Mutating a nanobody against a Mesotoga Nudix hydrolase domain-containing protein

The target is a Nudix hydrolase domain-containing protein from Mesotoga: MKVEFYERCQIEDKKLMYAVVVSNYRGSWLFVRHKARTTWEIPGGRREYDEPIIETAHRELFEETGALKYVLTEVCDYSVTGDSPDYGRVYFAEIAELGQLPSFEIAARTLSTNLPDQMTYPDIQSQIFEKVLAIRERGHLF

The starting binder is a nanobody, numbered sequentially along its chain: DVQLQESGGGLVQAGGSLRLSCAASGSLSSMVAYGWWRQAPGKEREFVARISRSGRTSLADSVKGRFTISIDSAENTLALQMNRLKPEDTAVYYCFAQNDDIYWGQGTQVTVSS

Folding the sequences together gives this model.
Amino acid sequence: MKVEFYERCQIEDKKLMYAVVVSNYRGSWLFVRHKARTTWEIPGGRREYDEPIIETAHRELFEETGALKYVLTEVCDYSVTGDSPDYGRVYFAEIAELGQLPSFEIAARTLSTNLPDQMTYPDIQSQIFEKVLAIRERGHLF
Amino acid sequence: DVQLQESGGGLVQAGGSLRLSCAASGSLSSMVAYGWWRQAPGKEREFVARISRSGRTSLADSVKGRFTISIDSAENTLALQMNRLKPEDTAVYYCFAQNDDIYWGQGTQVTVSS
């Protein structure tokens, strides 16, 4: 499965189906596990009808991590190849304050120095995570 | 910066209703979300309700179907309509407004008696 990356703001908001929020809390990376799953994911989720994608990012970050104080930065856009490519926007969240996890679809959150061993979409999410690390390491955009 | 002031708390019988208001001193238009948390005695604060800038709402499972959150843009206020109140809804209710920082009100006491 091939993931393609685009410069930020290159994909029109209306085509974006997902927001993915690579999240850091005090130097550790934050991952979440859905109640129906045994695997870890980067926080994020599907755009709701007529929702601007930036609001998807804020909503999913709140619902999945309980983050209260943070800076949210656009990093890049991505697509997963196929006949009808699905587009997403990648955000970085620098979280200063985590609150209590709200009672939605997440069973647990965890802090890690690297990607967890058991990811729900390991090929796609590893590429997204590595892309964010590469951009951050070079000091570009954030 | 935004200052938030709650009102509408009080004592009510189980099954009753209350409407909380949160007045903002400053523009709510710069925020990405608004809402309510509550804290019962001896417990950690818990999420109650959230409304986004575009008007999309999220409610905690424990209040879904009973509580409604809304914004009155003309009066620059946030409201929480609480119906079919239960003793377990007893708490201090805090409104919040959020952008890259979070702003809290001082809290208002809601007490539900049997």

All structures and binding effects here are computed predictions, and none has been measured.

1. In the binder's CDR3, Q98 hydrogen-bonds to the backbone of target L68, and I102 rests against the same leucine. Is Q98S+I102S an upgrade over the starting binder? Result: Yes, a predicted upgrade, and it becomes the working design. S98 hydrogen-bonds to target H58, and S102 to the backbone of target Y70. Binder D100 gains a backbone-to-backbone bond with target L72, while binder V32 and S52 settle against target I54 and E55, respectively. Smaller side chains may let CDR3 lie closer along the target strand, though neither mutation can be credited alone.

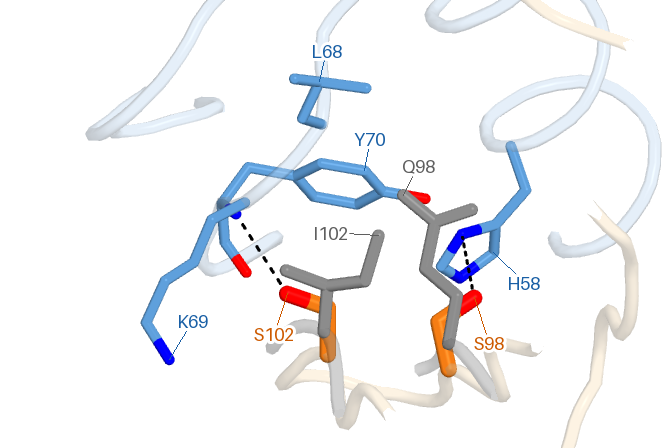
Q98S+I102S near target H58, L68, K69 and Y70, with the old binder overlaid on the new pose, old side chains in gray, new ones in orange and target residues in blue. These views use one predicted model apiece and draw its polar contacts as dashes; the text follows the consensus of the predictions, so the two can differ.

2. Binder A33, in CDR1, lies against H58 on a target helix. If the binder carried A33V, would binding get stronger? Result: Yes, it is predicted to get stronger, and A33V is kept. V33 still meets H58, and binder S102 gains contact with target K69, although binder S98 loses its bond to H58 and binder F47 loses its packing against target F104. Valine probably fills the space beside the histidine more completely.

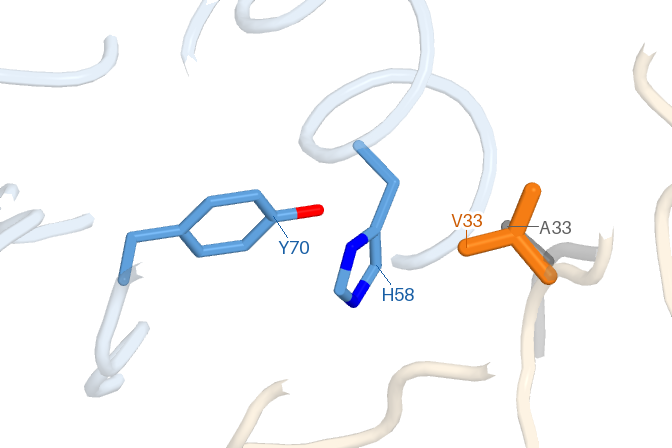
A33V beside target H58 and Y70.

3. In the binder, CDR2 residue S54 hydrogen-bonds to target E55 through both backbone and side chain. In CDR3, D100 pairs backbones with target L72, and D101 grazes target Y70 and V71. Does S54L+D100R+D101E give better affinity than the working design has? Result: No, far poorer predicted affinity, so the working design stands. R100 keeps the backbone bond and E101 leans on V71, but L54 loses the bonds to E55, and binder R50 comes near the like-charged target R59. Losing the hold on E55 is a plausible cause, although the mutations are not separated.

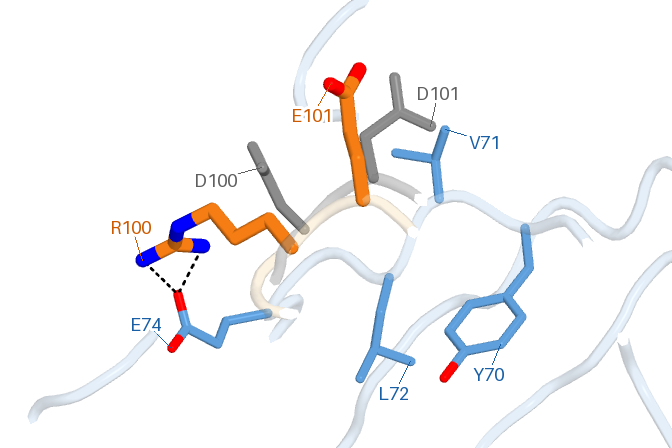
D100R+D101E beside target Y70, V71, L72 and E74.

4. In the binder's CDR2, R50 lies against target R59 and F62, and S58 just reaches target F104. Would you expect R50P+S58A to push affinity up or down? Result: Far down in the prediction, and the pair is dropped. The binder sits differently, with P50 against target F62 and F104, and A58 against target S103 and F104. Proline removes a long side chain and constrains the backbone, either of which might upset the earlier fit.

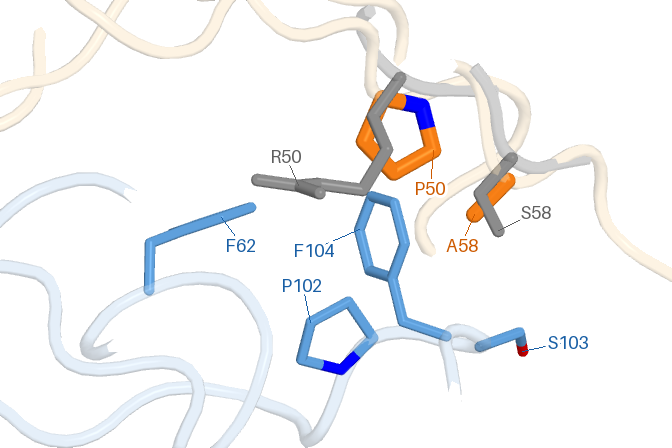
R50P+S58A near target F62, P102, S103 and F104, with the old binder overlaid on the new pose.

5. Also in CDR2, binder T57 has no lasting contact with the target, while its neighbor S58 only brushes target F104. Does the binder bind better with T57I+S58T? Result: Yes, modelled binding is better, and both mutations join the working design. T58 now rests against F104, and binder F96 gains contact with target Y70, while I57 still has no steady partner. Threonine's extra methyl group may suit the aromatic ring, but an indirect contribution from I57 is also possible.

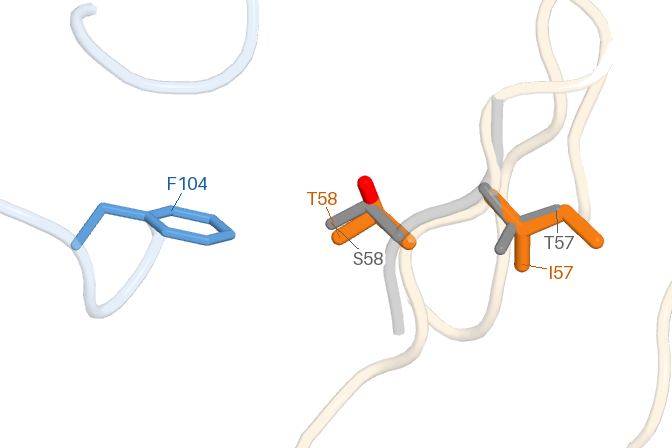
T57I+S58T with target F104.

6. Binder S54 hydrogen-bonds to target E55, while binder S102 touches target K69 and bonds to the Y70 backbone through both its hydroxyl and its own backbone. Does the S54R+S102I variant gain or lose affinity? Result: It loses a great deal of predicted affinity and is set aside. It cannot be placed reliably on the target, so its contacts are unknown. Both mutations replace a small hydrogen-bonding side chain with a bulky one, and either could be responsible.

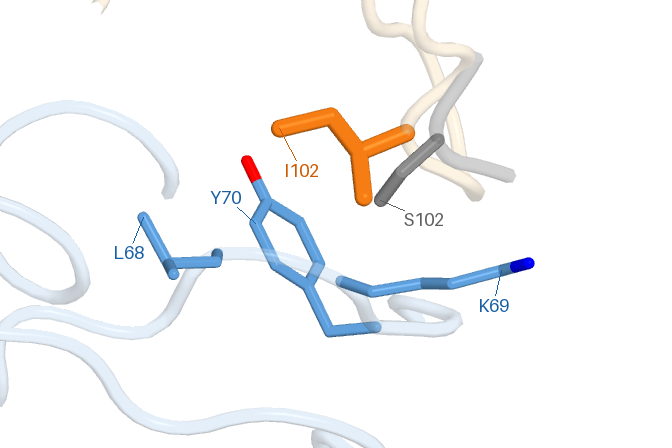
S102I overlaid on the earlier pose, near target L68, K69 and Y70.

7. Binder S29, in CDR1, makes no consistent contact with the target. Is S29A an upgrade over the working design? Result: No, it is a predicted sideways move, and the working design is unchanged. A29 finds no partner either, which probably explains why the hydroxyl matters so little. The contact between binder F96 and target Y70 disappears without evident cost.

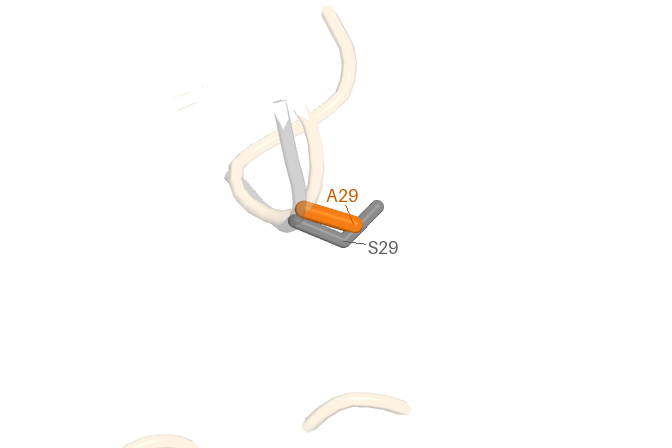
S29A, with no target residue near enough to draw.

8. On the binder, V33 touches target H58, S52 in CDR2 rests against and hydrogen-bonds to target E55, and D101 skims target Y70 and V71. If the binder carried V33I+S52R+D101N, would binding get stronger? Result: No, it is expected to weaken sharply, and none of these is kept. No dependable binding arrangement emerges. Arginine may be too long for the place serine occupies beside E55, despite its attractive charge, but the other mutations may share the blame.

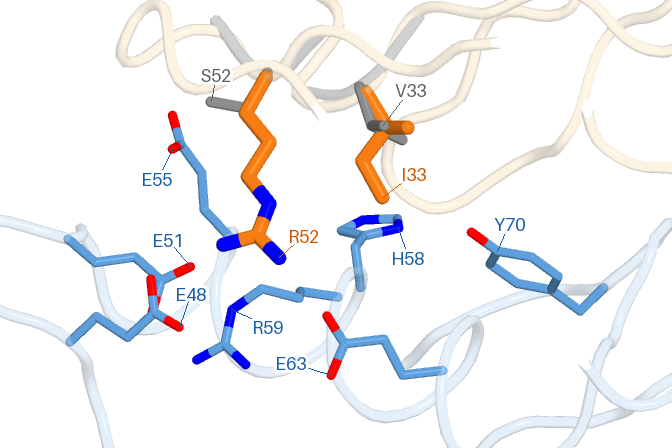
V33I+S52R overlaid on the earlier pose, with target residues including E51, E55, H58 and R59.

9. Binder V33 offers a nonpolar surface to target H58. Does V33E give better affinity than the working design has? Result: No, computed affinity is much poorer, so valine stays. E33 still touches H58. Binder framework residues W37, R45 and F47 gain contacts with target G66, Q100 and F104, respectively, while binder F96 loses target Y70. These contacts do not explain so large a drop, which may reflect the cost of partly burying a charge.

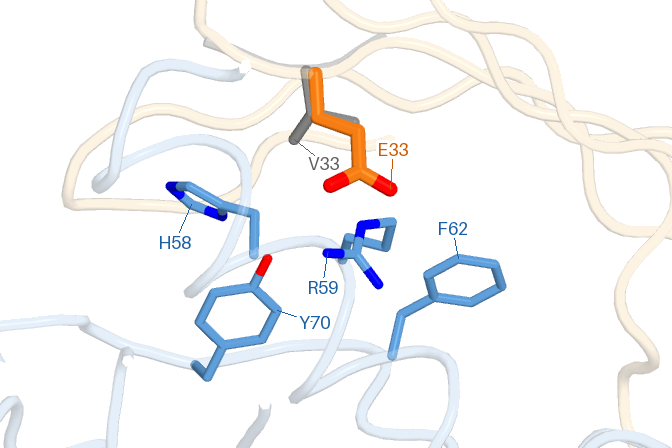
V33E among target H58, R59, F62 and Y70.

10. Binder V33 meets target H58, binder S52 bonds to target E55, and binder S98 lightly touches target H58 and Y70. In your view, does V33T+S52T+S98P push affinity up or down? Result: Steeply down, by prediction, and the working design is retained. The model finds no trustworthy placement. Added polarity at 33, an extra methyl at 52 or a stiffened CDR3 backbone could each disturb the fit, and this trial cannot tell them apart.

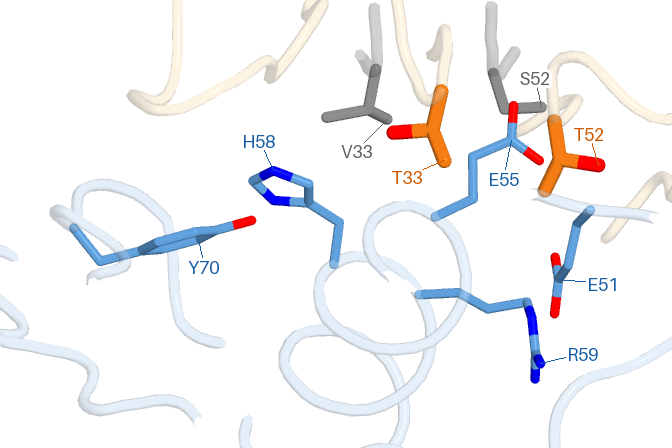
V33T+S52T with target E51, E55, H58, R59 and Y70.

11. Binder S54 holds target E55 with both its backbone and its hydroxyl. Does the binder bind better with S54N? Result: No, predicted binding is far worse, and serine remains. The variant's position on the target is uncertain. Because this mutation stands alone, it points directly to position 54. Asparagine is polar too, so the glutamate probably needs serine's short reach and particular geometry, which also fits the losses in the variants carrying S54L and S54R.

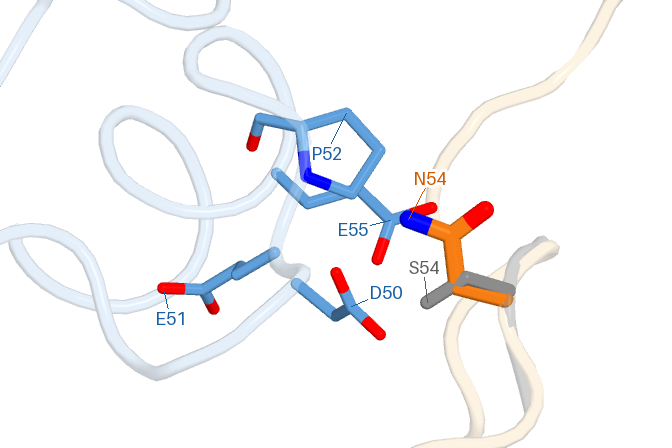
S54N overlaid on the earlier pose, near target D50, E51, P52 and E55.

12. Binder R56, in CDR2, forms a salt bridge with target E48, bonds to the target's Y49 backbone and lies against its E51. The backbones of binder N99 and D100 bond to target H58 and L72, respectively. Does the R56Y+N99P+D100M variant gain or lose affinity? Result: It loses heavily in the prediction and is discarded. Y56 touches target Y49 and E51 and hydrogen-bonds to D50. Both CDR3 backbone bonds survive, and M100 adds packing against target I54, L72 and T73. The new contacts may fail to repay the lost salt bridge in this acidic loop, though proline could also strain CDR3.

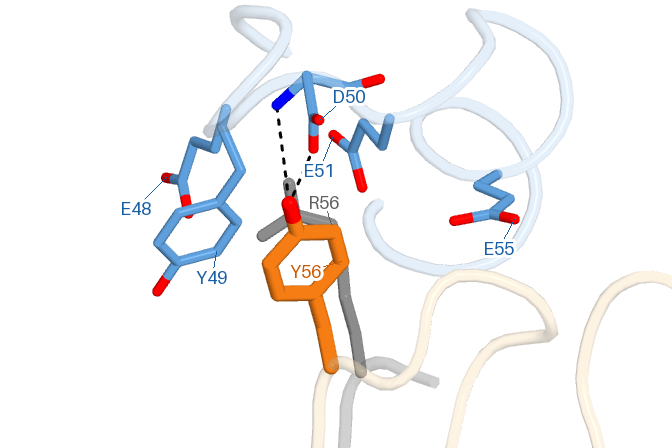
R56Y beside target E48, Y49, D50, E51 and E55.

13. Binder R56 pairs with target E48, binder D101 grazes target Y70 and V71, and binder S102 bonds to the Y70 backbone. Is R56L+D101W+S102V an upgrade over the working design? Result: No, it is a large predicted downgrade and is not adopted. No reliable complex is obtained. Leucine cannot make the salt bridge and valine lacks the hydroxyl, so lost polar contacts are a reasonable guess, with tryptophan's bulk another possibility.

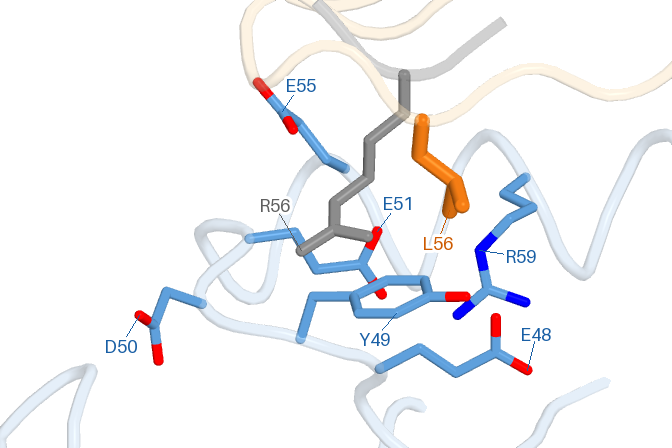
R56L with target residues including E48, Y49, D50 and E51.

14. Binder R50 lies against target R59 and F62, binder R53 just reaches target E55, and binder S102 engages target K69 and Y70. If the binder carried R50E+R53N+S102L, would binding get stronger? Result: No, modelled binding weakens greatly, and the working design stands. The binder moves to another surface, where E50 contacts target S112 and T113, L102 meets target R109, T110 and L111, and N53 has no steady partner. The move suggests that these mutations together spoil the fit at the original site.

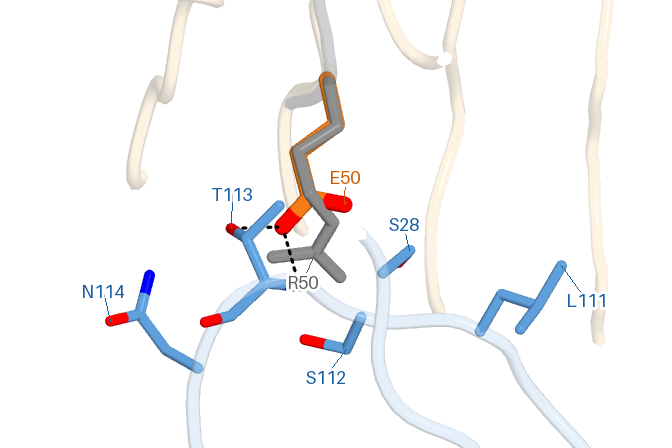
R50E near target L111, S112, T113 and N114, with the old binder overlaid on the new pose.

15. Binder S52 bonds to target E55, while in CDR3 F96 rests against target Y70 and S98 brushes target H58 and Y70. Does S52D+F96W+S98T give better affinity than the working design has? Result: No, far poorer computed affinity, so all are left behind. The variant has no convincing placement. Aspartate could repel E55, and every replacement tried for S52 accompanies a large loss, but none is tested alone. Crowding at 96 or 98 may also contribute.

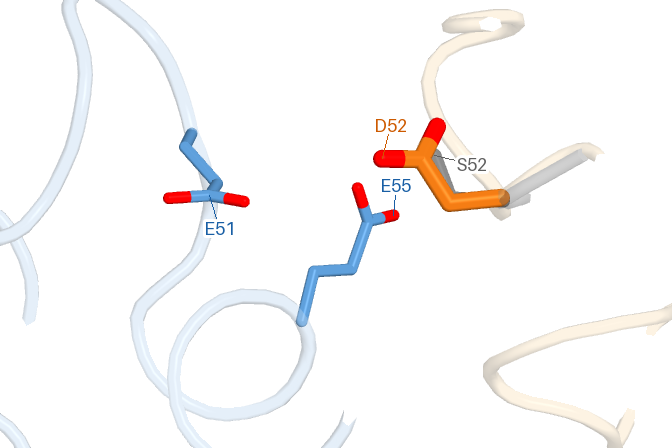
S52D overlaid on the earlier pose, beside target E51 and E55.

16. Binder S29 has no steady target partner, binder S98 skims target H58 and Y70, and binder D101 skims target Y70 and V71. Do you think S29A+S98A+D101V pushes affinity up or down? Result: Up, in the prediction, and this becomes the working design. V101 nestles against V71, while A29 and A98 engage the target no more than the serines did. Binder S102 and W104 gain packing against target Y70 and K69, respectively. Since S29A alone changes little, the gain probably comes from CDR3. A nonpolar partner for V71 is an appealing explanation, but D101V is not separated from S98A.

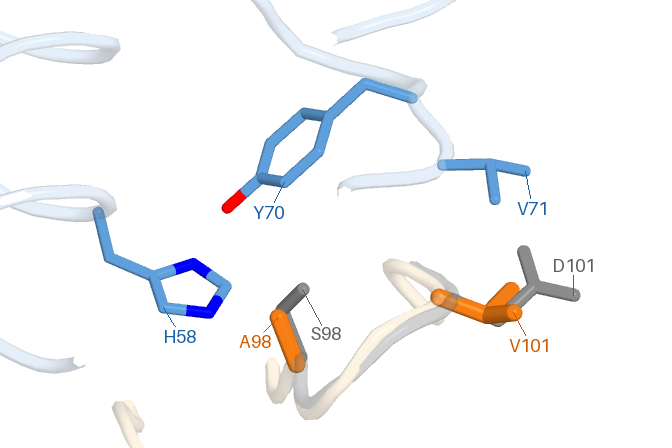
S98A+D101V beside target H58, Y70 and V71.

17. Binder V33 sits against H58 on the target helix. Does the binder bind better with V33F? Result: No, predicted binding is worse, and valine is retained. F33 reaches target E55 and R59 as well as H58, and binder R50 gains a salt bridge with target E63. However, R50 loses its packing against target F62, as does binder W37 against target L68. The large ring may win its contacts by displacing its neighbors.

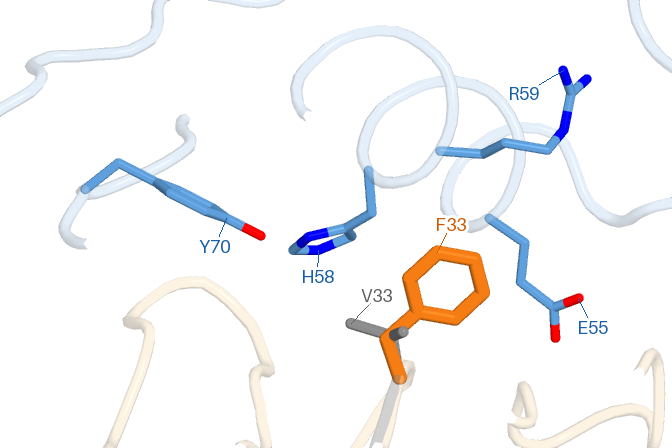
V33F among target E55, H58, R59 and Y70.

The best design overall comes from trial 16 and carries S29A+A33V+T57I+S58T+Q98A+D101V+I102S. It is predicted to bind far better than the starting nanobody, and its interface is modelled with confidence.

Its sequence is: DVQLQESGGGLVQAGGSLRLSCAASGSLASMVVYGWWRQAPGKEREFVARISRSGRITLADSVKGRFTISIDSAENTLALQMNRLKPEDTAVYYCFAANDVSYWGQGTQVTVSS

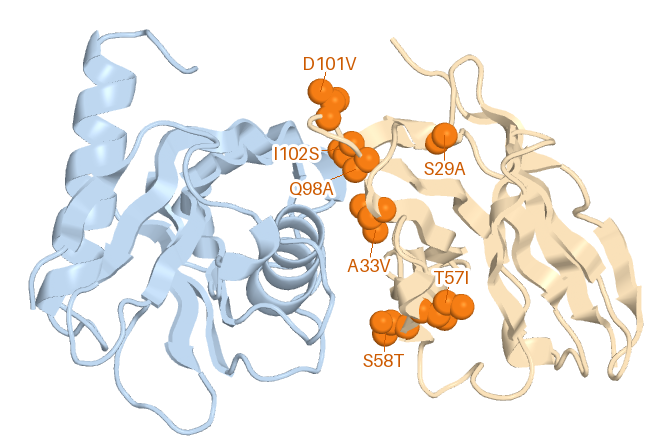
The whole final complex, with the target in pale blue, the binder in pale orange and the side chains that differ from the start as orange spheres.

What does this target want from a binder? At its acidic patch, the predictions favor small hydrogen-bonding serines at binder 52 and 54 for target E55, and arginine at binder 56 for target E48. The evidence is clearest at 54, where even asparagine is costly. Against target H58 they favor a compact nonpolar residue at binder 33, where valine outperforms alanine, phenylalanine and glutamate. Binder V32 also lies on this helix, and binder W37, F47 and R50 gather around target F62.

Along the target strand from L68 to L72, the favored design makes backbone hydrogen bonds at binder 100 and 102, supported by framework W104. It has a small residue at 98, valine at 101 and serine at 102, with isoleucine and threonine at CDR2 positions 57 and 58, although each of these choices arrives alongside other mutations. The predictions argue against enlarging the binder's serines at 52, 54 and 102, placing a negative charge or a large ring at 33, and giving up R50 or R56. New contacts alone do not ensure better predicted binding when established ones are lost.